A binder for the CheX-like domain of a chemotaxis phosphatase-family protein from an unclassified Helicobacter faced a mixed chemical problem. The site placed oily phenylalanine, leucine and isoleucine side chains beside acids and lysines, so a partner had to cover the greasy parts without stranding a charge. Every structure here was computed, and every effect on binding is a prediction drawn from those models rather than a measurement.

Target sequence: MEILQKALLCAIKDTLNVSMIEDKIPLKRAFVSKIRLDSRTFYIATNKALLLKFALDFLNEENPSNDTLIDISKEMANIAIGKAKVLYEESGIVLKLGIPEFIGNKIINNYNKCIGYKSQNMRCSIYEI

Starting binder: MPSKKEKERRKKLAKKISDLRTLMFKLRRILKMFKEGKIDIKKYKKLYEETLKEIESLKLTEKDYEEYRETGKEYRELVKEMDKVLEENQ

The predicted pose of the binder on its target:
């Protein structure tokens, strides 16, 4: 989980220039995208406020459609777990990064591990399934 | 097992490639926004050139692109397509 934490925080910092702090309460209803790293499965949950910030600051899109927010949710998963992949590969192993899949705007109740982050009204969480 | 110096080199390169992939997503969004009519050719050119400058600041070498051949190919194909858009809309 430490590499995943570093990867998610780095992804948020690099794209939004926002420093987030740990939030002990898992994000409830959020845009959720699934991605695999080899045999491991992760869900990346991001709330609308975070996705709107990404659209505005990184993409220059002031009024993104719901489909754009879904695309950003999938890309946030790709960026976060992609950065985790490169960190894991420092040990010399090669890992296959899967294709992100949007699985809904929902609550995640079944997971092995979860850690969440917040800054103001922006929230995100990473779940390992 | 690679040496400690080789591990440090691979770490730095891996970070640069990760950053490149993120900037490639930004490029694809710029291209999509233009094709959808959400931005005009003037805005497209500005955003494209600014993002290319960010990519250039990563200082990736030809050897680096050879080590990450698939990403390098995807990047060159994306730039080729985006340059073609500029040529067609002059």

The starting design, a 90-residue minibinder, laid its first helix across the site. Binder F25 sat against the target's F54, L59 and E75, while T22 and K26 leaned on target F58. Binder D19 formed a salt bridge with target K83, and R29 did the same with target E61 and D71. This was the current lead at the outset.

The first design changed A to Q at position 14 and F to E at position 25, and it was predicted to bind more weakly than the current lead. A14 had rested on target V86, and F25 on the patch around target F54 and L59. The variant had no reliable bound structure. A carboxylate seems ill suited to oily residues bordered by acids, though the glutamine may have contributed. Neither mutation was kept.

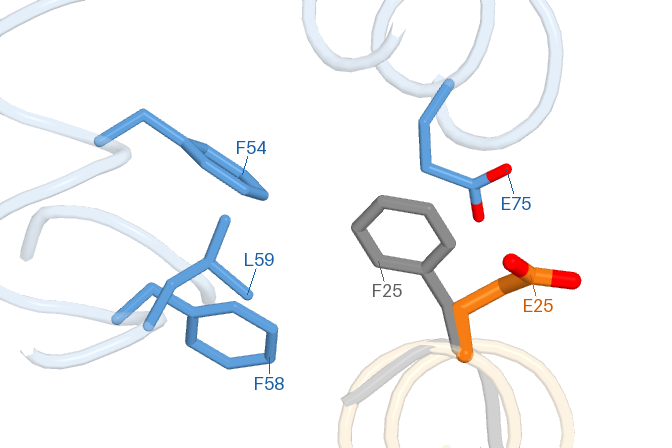
F to E at position 25, with the variant laid onto the earlier pose near target F54, F58, L59 and E75; in the close-ups, old side chains are gray, new ones orange and target residues blue. Each close-up shows one of several predicted models, with close polar atoms joined by dashes; only those that persist from model to model count as bonds in the text.

Next came F to P at position 25 with R to Q at position 29, a pair that hurt predicted binding. Again the model could not place the binder with confidence. Proline lacks the backbone NH that a mid-helix residue needs, and neutral glutamine cannot reproduce R29's salt bridges to target E61 and D71. Either could have been responsible, and both were dropped.

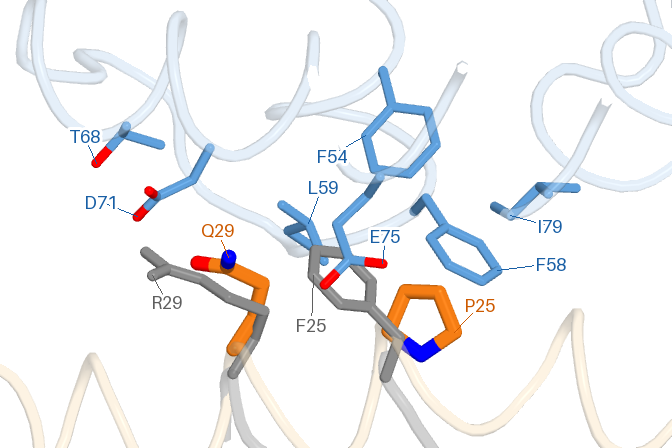
F to P at position 25 and R to Q at position 29, shown with target residues including F54, L59, D71 and E75.

When K to H at position 15 and F to A at position 25 were introduced, the modelled complex was about as tight as before. K15 had only grazed target D14, and histidine found no lasting partner. A25 gave up target F54 and L59 but touched E75 and I79. Meanwhile binder R21 gained a hydrogen bond to target N78 and packed on G82, and binder A14 reached target E90. These gains may have offset the missing ring. The lead stayed unchanged.

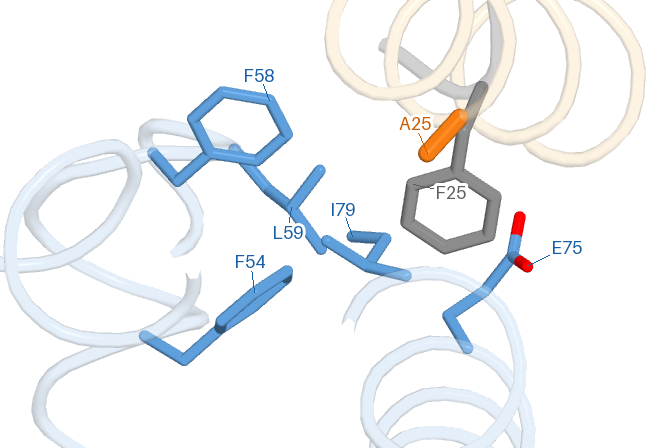
F to A at position 25, with target F54, F58, L59, E75 and I79.

Changing F to Y at position 25, with nothing else altered, greatly improved expected binding. Tyrosine kept the packing on target F54, L59 and E75, and it added both packing and a hydrogen bond with D71. The likely lesson is that an oily patch with an acidic rim suits a ring carrying a hydrogen-bond donor. Binder K26 also gained a hydrogen bond to the backbone of target F58, and L47, on the second helix, settled against target N60. This became the current lead.

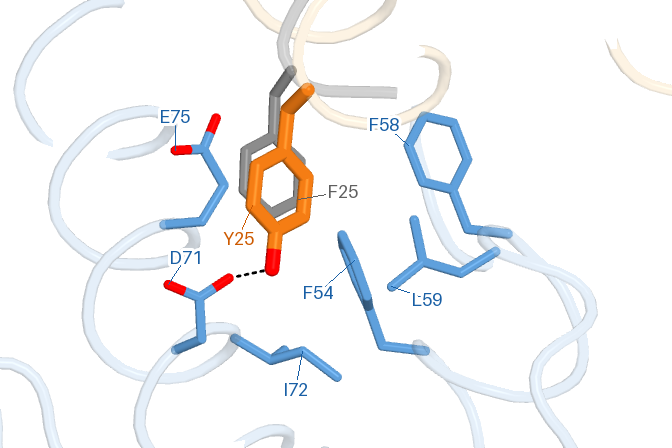
F to Y at position 25, among target F54, F58, L59, D71, I72 and E75.

Consider Y to F at position 25, K to M at position 26 and L to Q at position 47, which together made predicted binding far worse. No dependable complex emerged. The mutations removed the hydroxyl that had bonded to target D71, the amine on the residue that had bonded to F58, and the leucine that had rested on N60. Their separate costs could not be untangled, and none was carried forward.

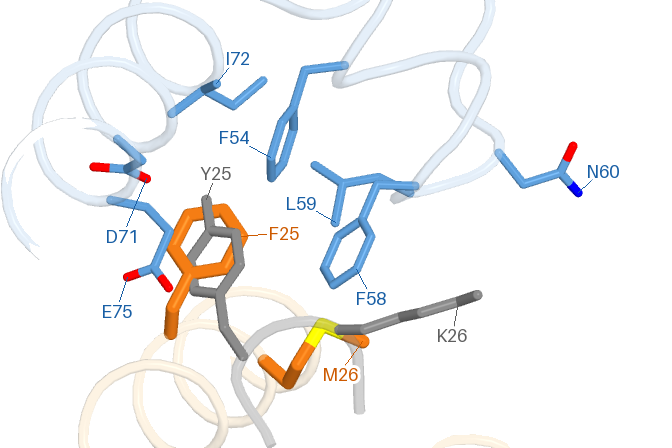
Y to F at position 25 and K to M at position 26, with target residues including F58, L59, N60 and D71.

The design with K to R at position 15 and Y to A at position 68 was a better predicted binder than the current lead. K15 had sat near the like charge of target K83, whereas R15 formed a salt bridge with target E90. Binder position 68, on the third helix, had no steady contact with the target in either form. Trading a repulsion for an attraction is the natural reading, though the arginine was not tested alone. Both mutations entered the lead.

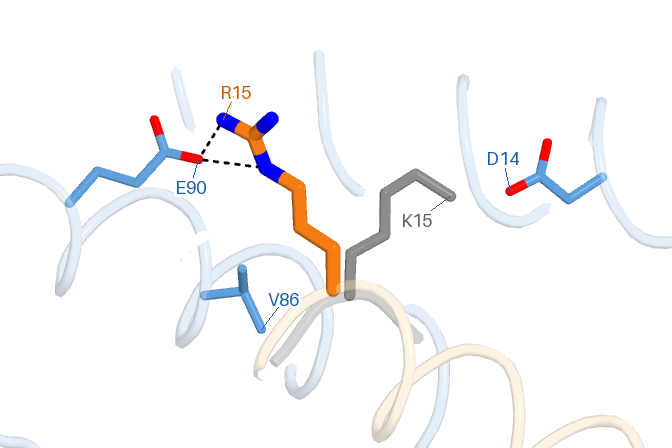
K to R at position 15, with target D14, V86 and E90.

A design pairing A to Y at position 14 with M to H at position 33 was computed to bind much more weakly than the current lead. Tyrosine packed on target V86, just as alanine had. M33 had lain against the target's loop residues N60 and E61; histidine hydrogen-bonded to E61 but let go of N60, as did binder L47. Looser packing on that loop may have outweighed the new bond, although the contacts hardly explain so large a drop. The pair was discarded.

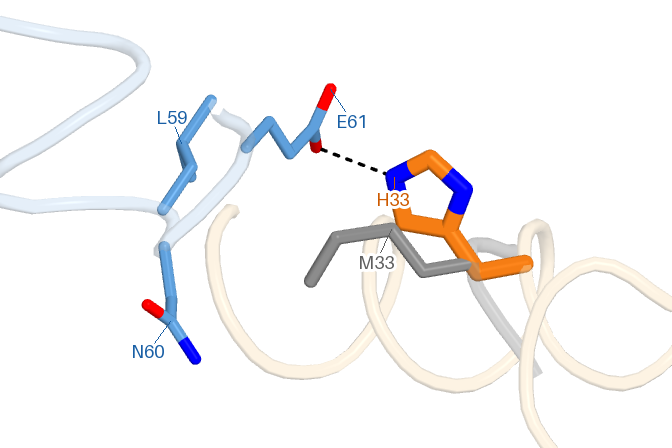
M to H at position 33, beside target L59, N60 and E61.

Then there was T to V at position 22 with Y to F at position 25, which badly hurt modelled binding. Valine packed on target F58 and I79 as threonine had. Phenylalanine stayed on the oily patch and touched I72, but lost the hydrogen bond to D71. Binder K32 picked up a salt bridge with that aspartate, while M33 slipped off target N60. Each mutation removed a hydroxyl, and the earlier single change at position 25 makes tyrosine's the likelier loss to matter. The lead stood.

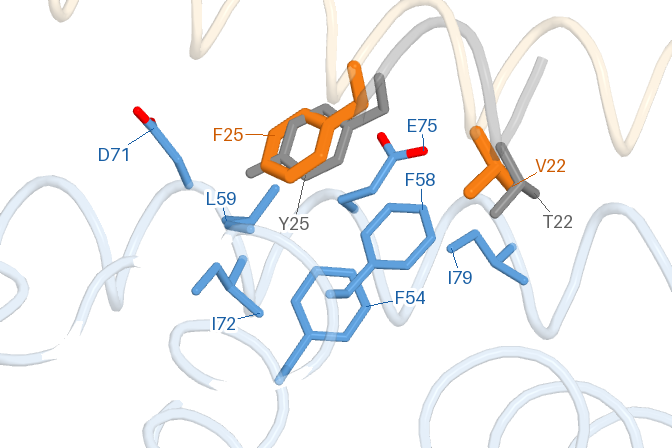
Y to F at position 25 and T to V at position 22, with target residues including F54, F58, D71 and I79.

With S to H at position 18 and K to R at position 26, the predicted complex was tighter. Serine had barely reached target K83 and V86 in the current lead. Histidine packed on I79, G82, K83 and V86 and hydrogen-bonded to the backbone of I79 and K83. Glycine leaves room on a helix surface, which a small polar ring could plausibly fill. R26 packed on target F58 and L59 and bonded to the F58 backbone, while binder D19 lost its salt bridge to K83. Both mutations were carried forward.

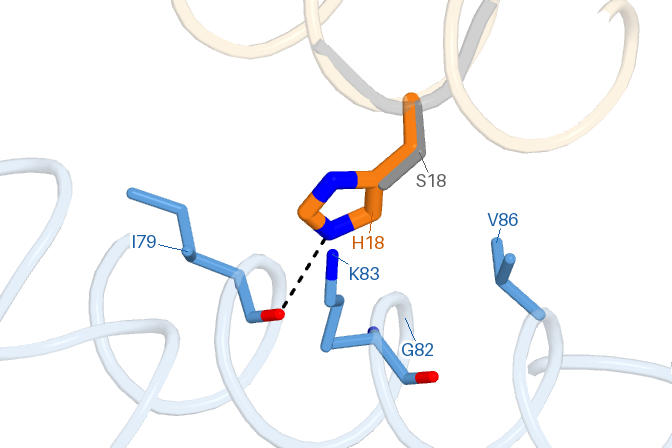
S to H at position 18, with target I79, G82, K83 and V86.

Making three mutations, H to Y at position 18, R to L at position 26 and M to R at position 33, severely compromised expected binding. The model found no convincing arrangement. Tyrosine may have been too long for histidine's place beside target G82, leucine had no side-chain donor for the F58 backbone, and arginine replaced a neutral residue packed on E61. These remain guesses, and all three were dropped.

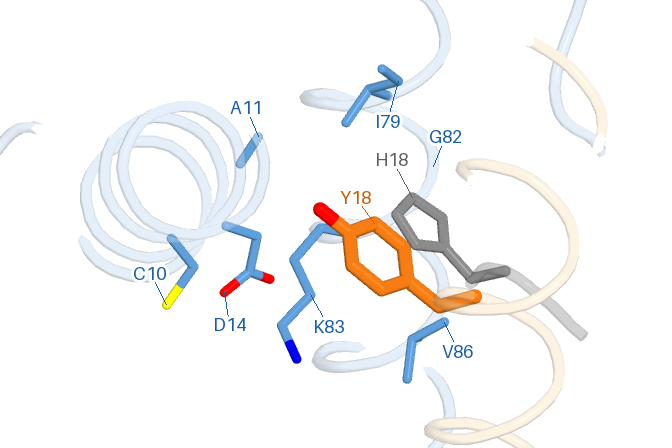
H to Y at position 18, with target residues including I79, G82, K83 and V86.

Take L to F at position 23, Y to F at position 25 and L to F at position 47, which sharply worsened computed binding. Position 23 still only brushed target F58, and position 47 still rested on N60, so the larger side chains found no new partners. F25 packed extensively, even against target D71, but could not hydrogen-bond to it. Binder R29 added packing on target T68. The result fit the idea that extra nonpolar surface did not replace the tyrosine hydroxyl, and the lead was retained.

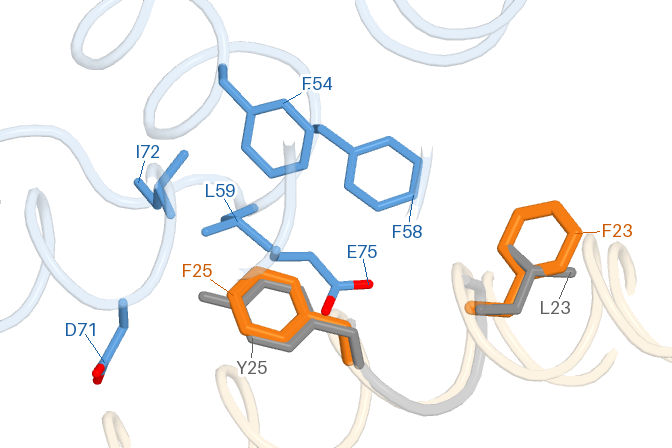
Y to F at position 25 and L to F at position 23, with target residues including F54, F58, L59 and D71.

The variant carrying R to F at position 15, H to E at position 18 and R to N at position 29 was a far worse predicted binder than the current lead. It had no trustworthy docked structure. R15 had paired with target E90, H18 had bonded to the target's backbone, and R29 had engaged E61, D71 and T68. Losing two positive charges and adding a negative one probably suited this acid-rich site poorly. Nothing was kept.

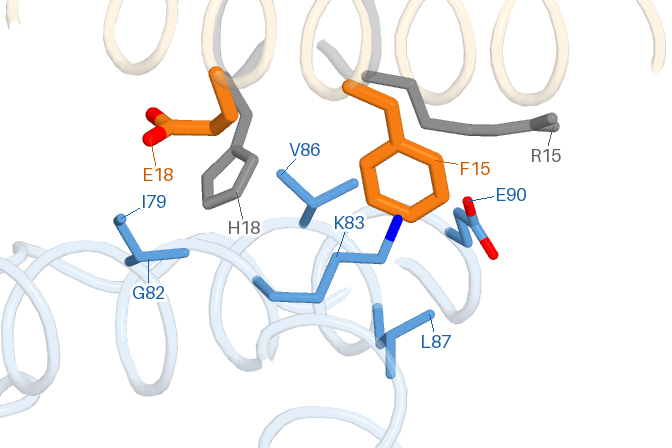
H to E at position 18 and R to F at position 15, with the variant laid onto the earlier pose near target residues including G82, K83, V86 and E90.

A design with L to I at position 58 and D to E at position 83 was predicted to bind about as strongly as the current lead. These binder positions, on the second and fourth helices, had no steady target contact before or after. Conservative swaps away from the interface apparently mattered little, and they were not adopted.

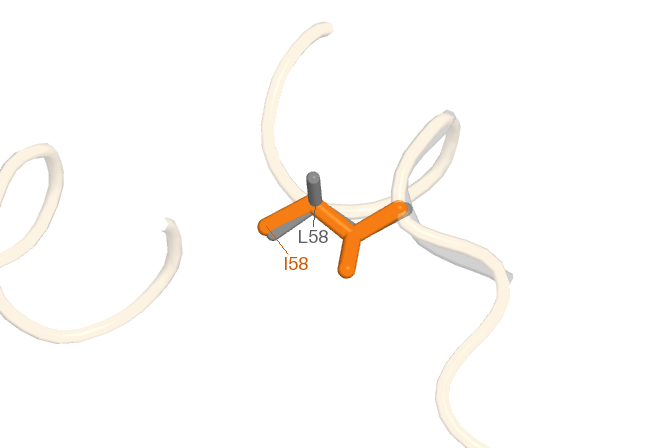
L to I at binder position 58, with no target residue close enough to be drawn.

That brings us to R to P at position 26 with K to V at position 38, which did heavy damage to predicted binding. The binder could no longer be placed reliably. R26 had packed on target F58 and L59 and bonded to the F58 backbone, while K38, in a loop, had only skimmed target E61. Proline probably both removed that bond and strained the middle of the binding helix, though the valine cannot be cleared. Both were left behind.

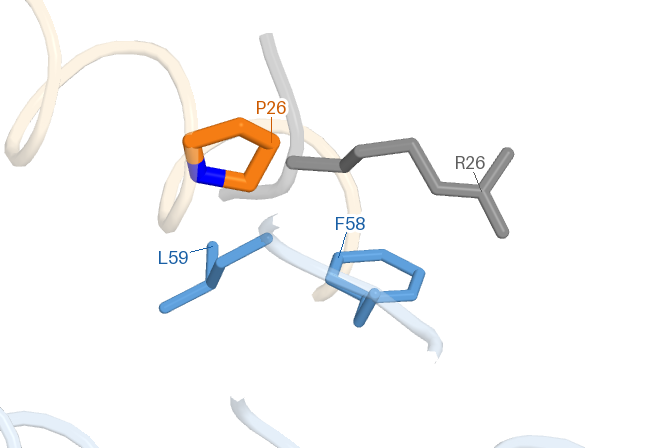
R to P at position 26, next to target F58 and L59.

When K to L at position 7, A to P at position 14 and R to H at position 29 went in together, the modelled complex was tighter. Position 7 had no steady contact either way. Alanine had grazed target V86 and E89, whereas proline packed on E89. H29 kept the packing on target L59 and hydrogen-bonded to E61, giving up arginine's salt bridges and its bond to T68. Binder D19 regained target K83, while K11 left target E90 and R26 left L59. The contacts do not clearly explain the gain, but this design became the current lead.

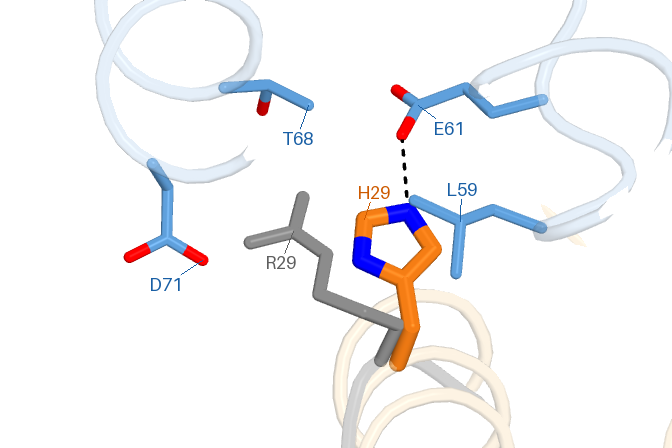
R to H at position 29, with target L59, E61, T68 and D71.

Changing P to I at position 14 and Y to E at position 25 greatly compromised expected binding. No credible complex remained. P14 had packed on target E89, and Y25 had covered F54 and L59 while bonding to D71. As in the first design, glutamate would have brought a negative charge close to target D71 and E75, though here too position 14 changed alongside it. Neither mutation was kept.

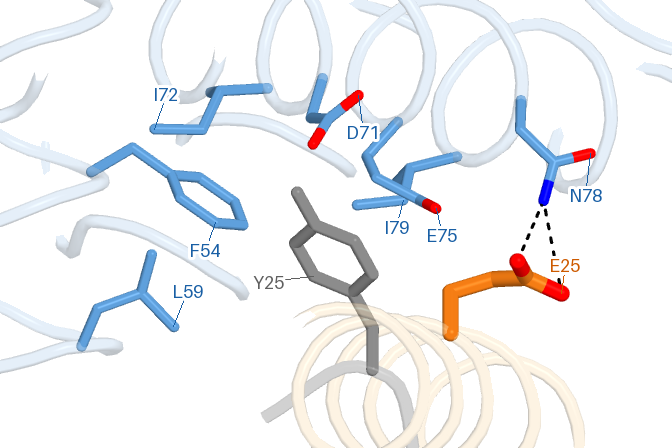
Y to E at position 25, with target residues including F54, L59, D71 and E75.

The best design overall was therefore the lead that introduced H29. It carried L7, P14, R15, H18, Y25, R26, H29 and A68, had a confidently modelled interface, and was predicted to bind far better than the start.

Final binder: MPSKKELERRKKLPRKIHDLRTLMYRLRHILKMFKEGKIDIKKYKKLYEETLKEIESLKLTEKDYEEARETGKEYRELVKEMDKVLEENQ

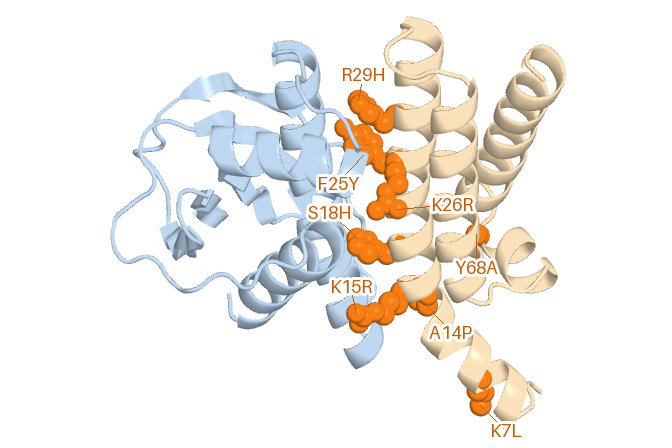
The whole final complex, with the target pale blue, the binder pale orange and side chains that differ from the start as orange spheres.

For this target, the predictions favored one helix carrying side chains that both pack and hydrogen-bond. The clearest case was tyrosine at binder position 25, covering target F54 and L59 while bonding to D71. With less certainty, since they arrived alongside other mutations, they favored histidine at 18 beside target G82, arginine at 26 for the F58 backbone, and a donor such as histidine at 29 for E61. Arginine at 15 was also retained, although in the final model it packed on V86 near K83 and no longer paired with E90.

Around that core, binder T22 packed on target F58 and I79, P14 met E89, and M33 and L47 lay against the loop at N60. Binder D19 and K38 supplied salt bridges to target K83 and E61. The predictions disfavored designs that put an acid at 18 or 25, removed the hydroxyl of Y25, placed proline at 25 or 26, or left position 26 without a hydrogen-bond donor.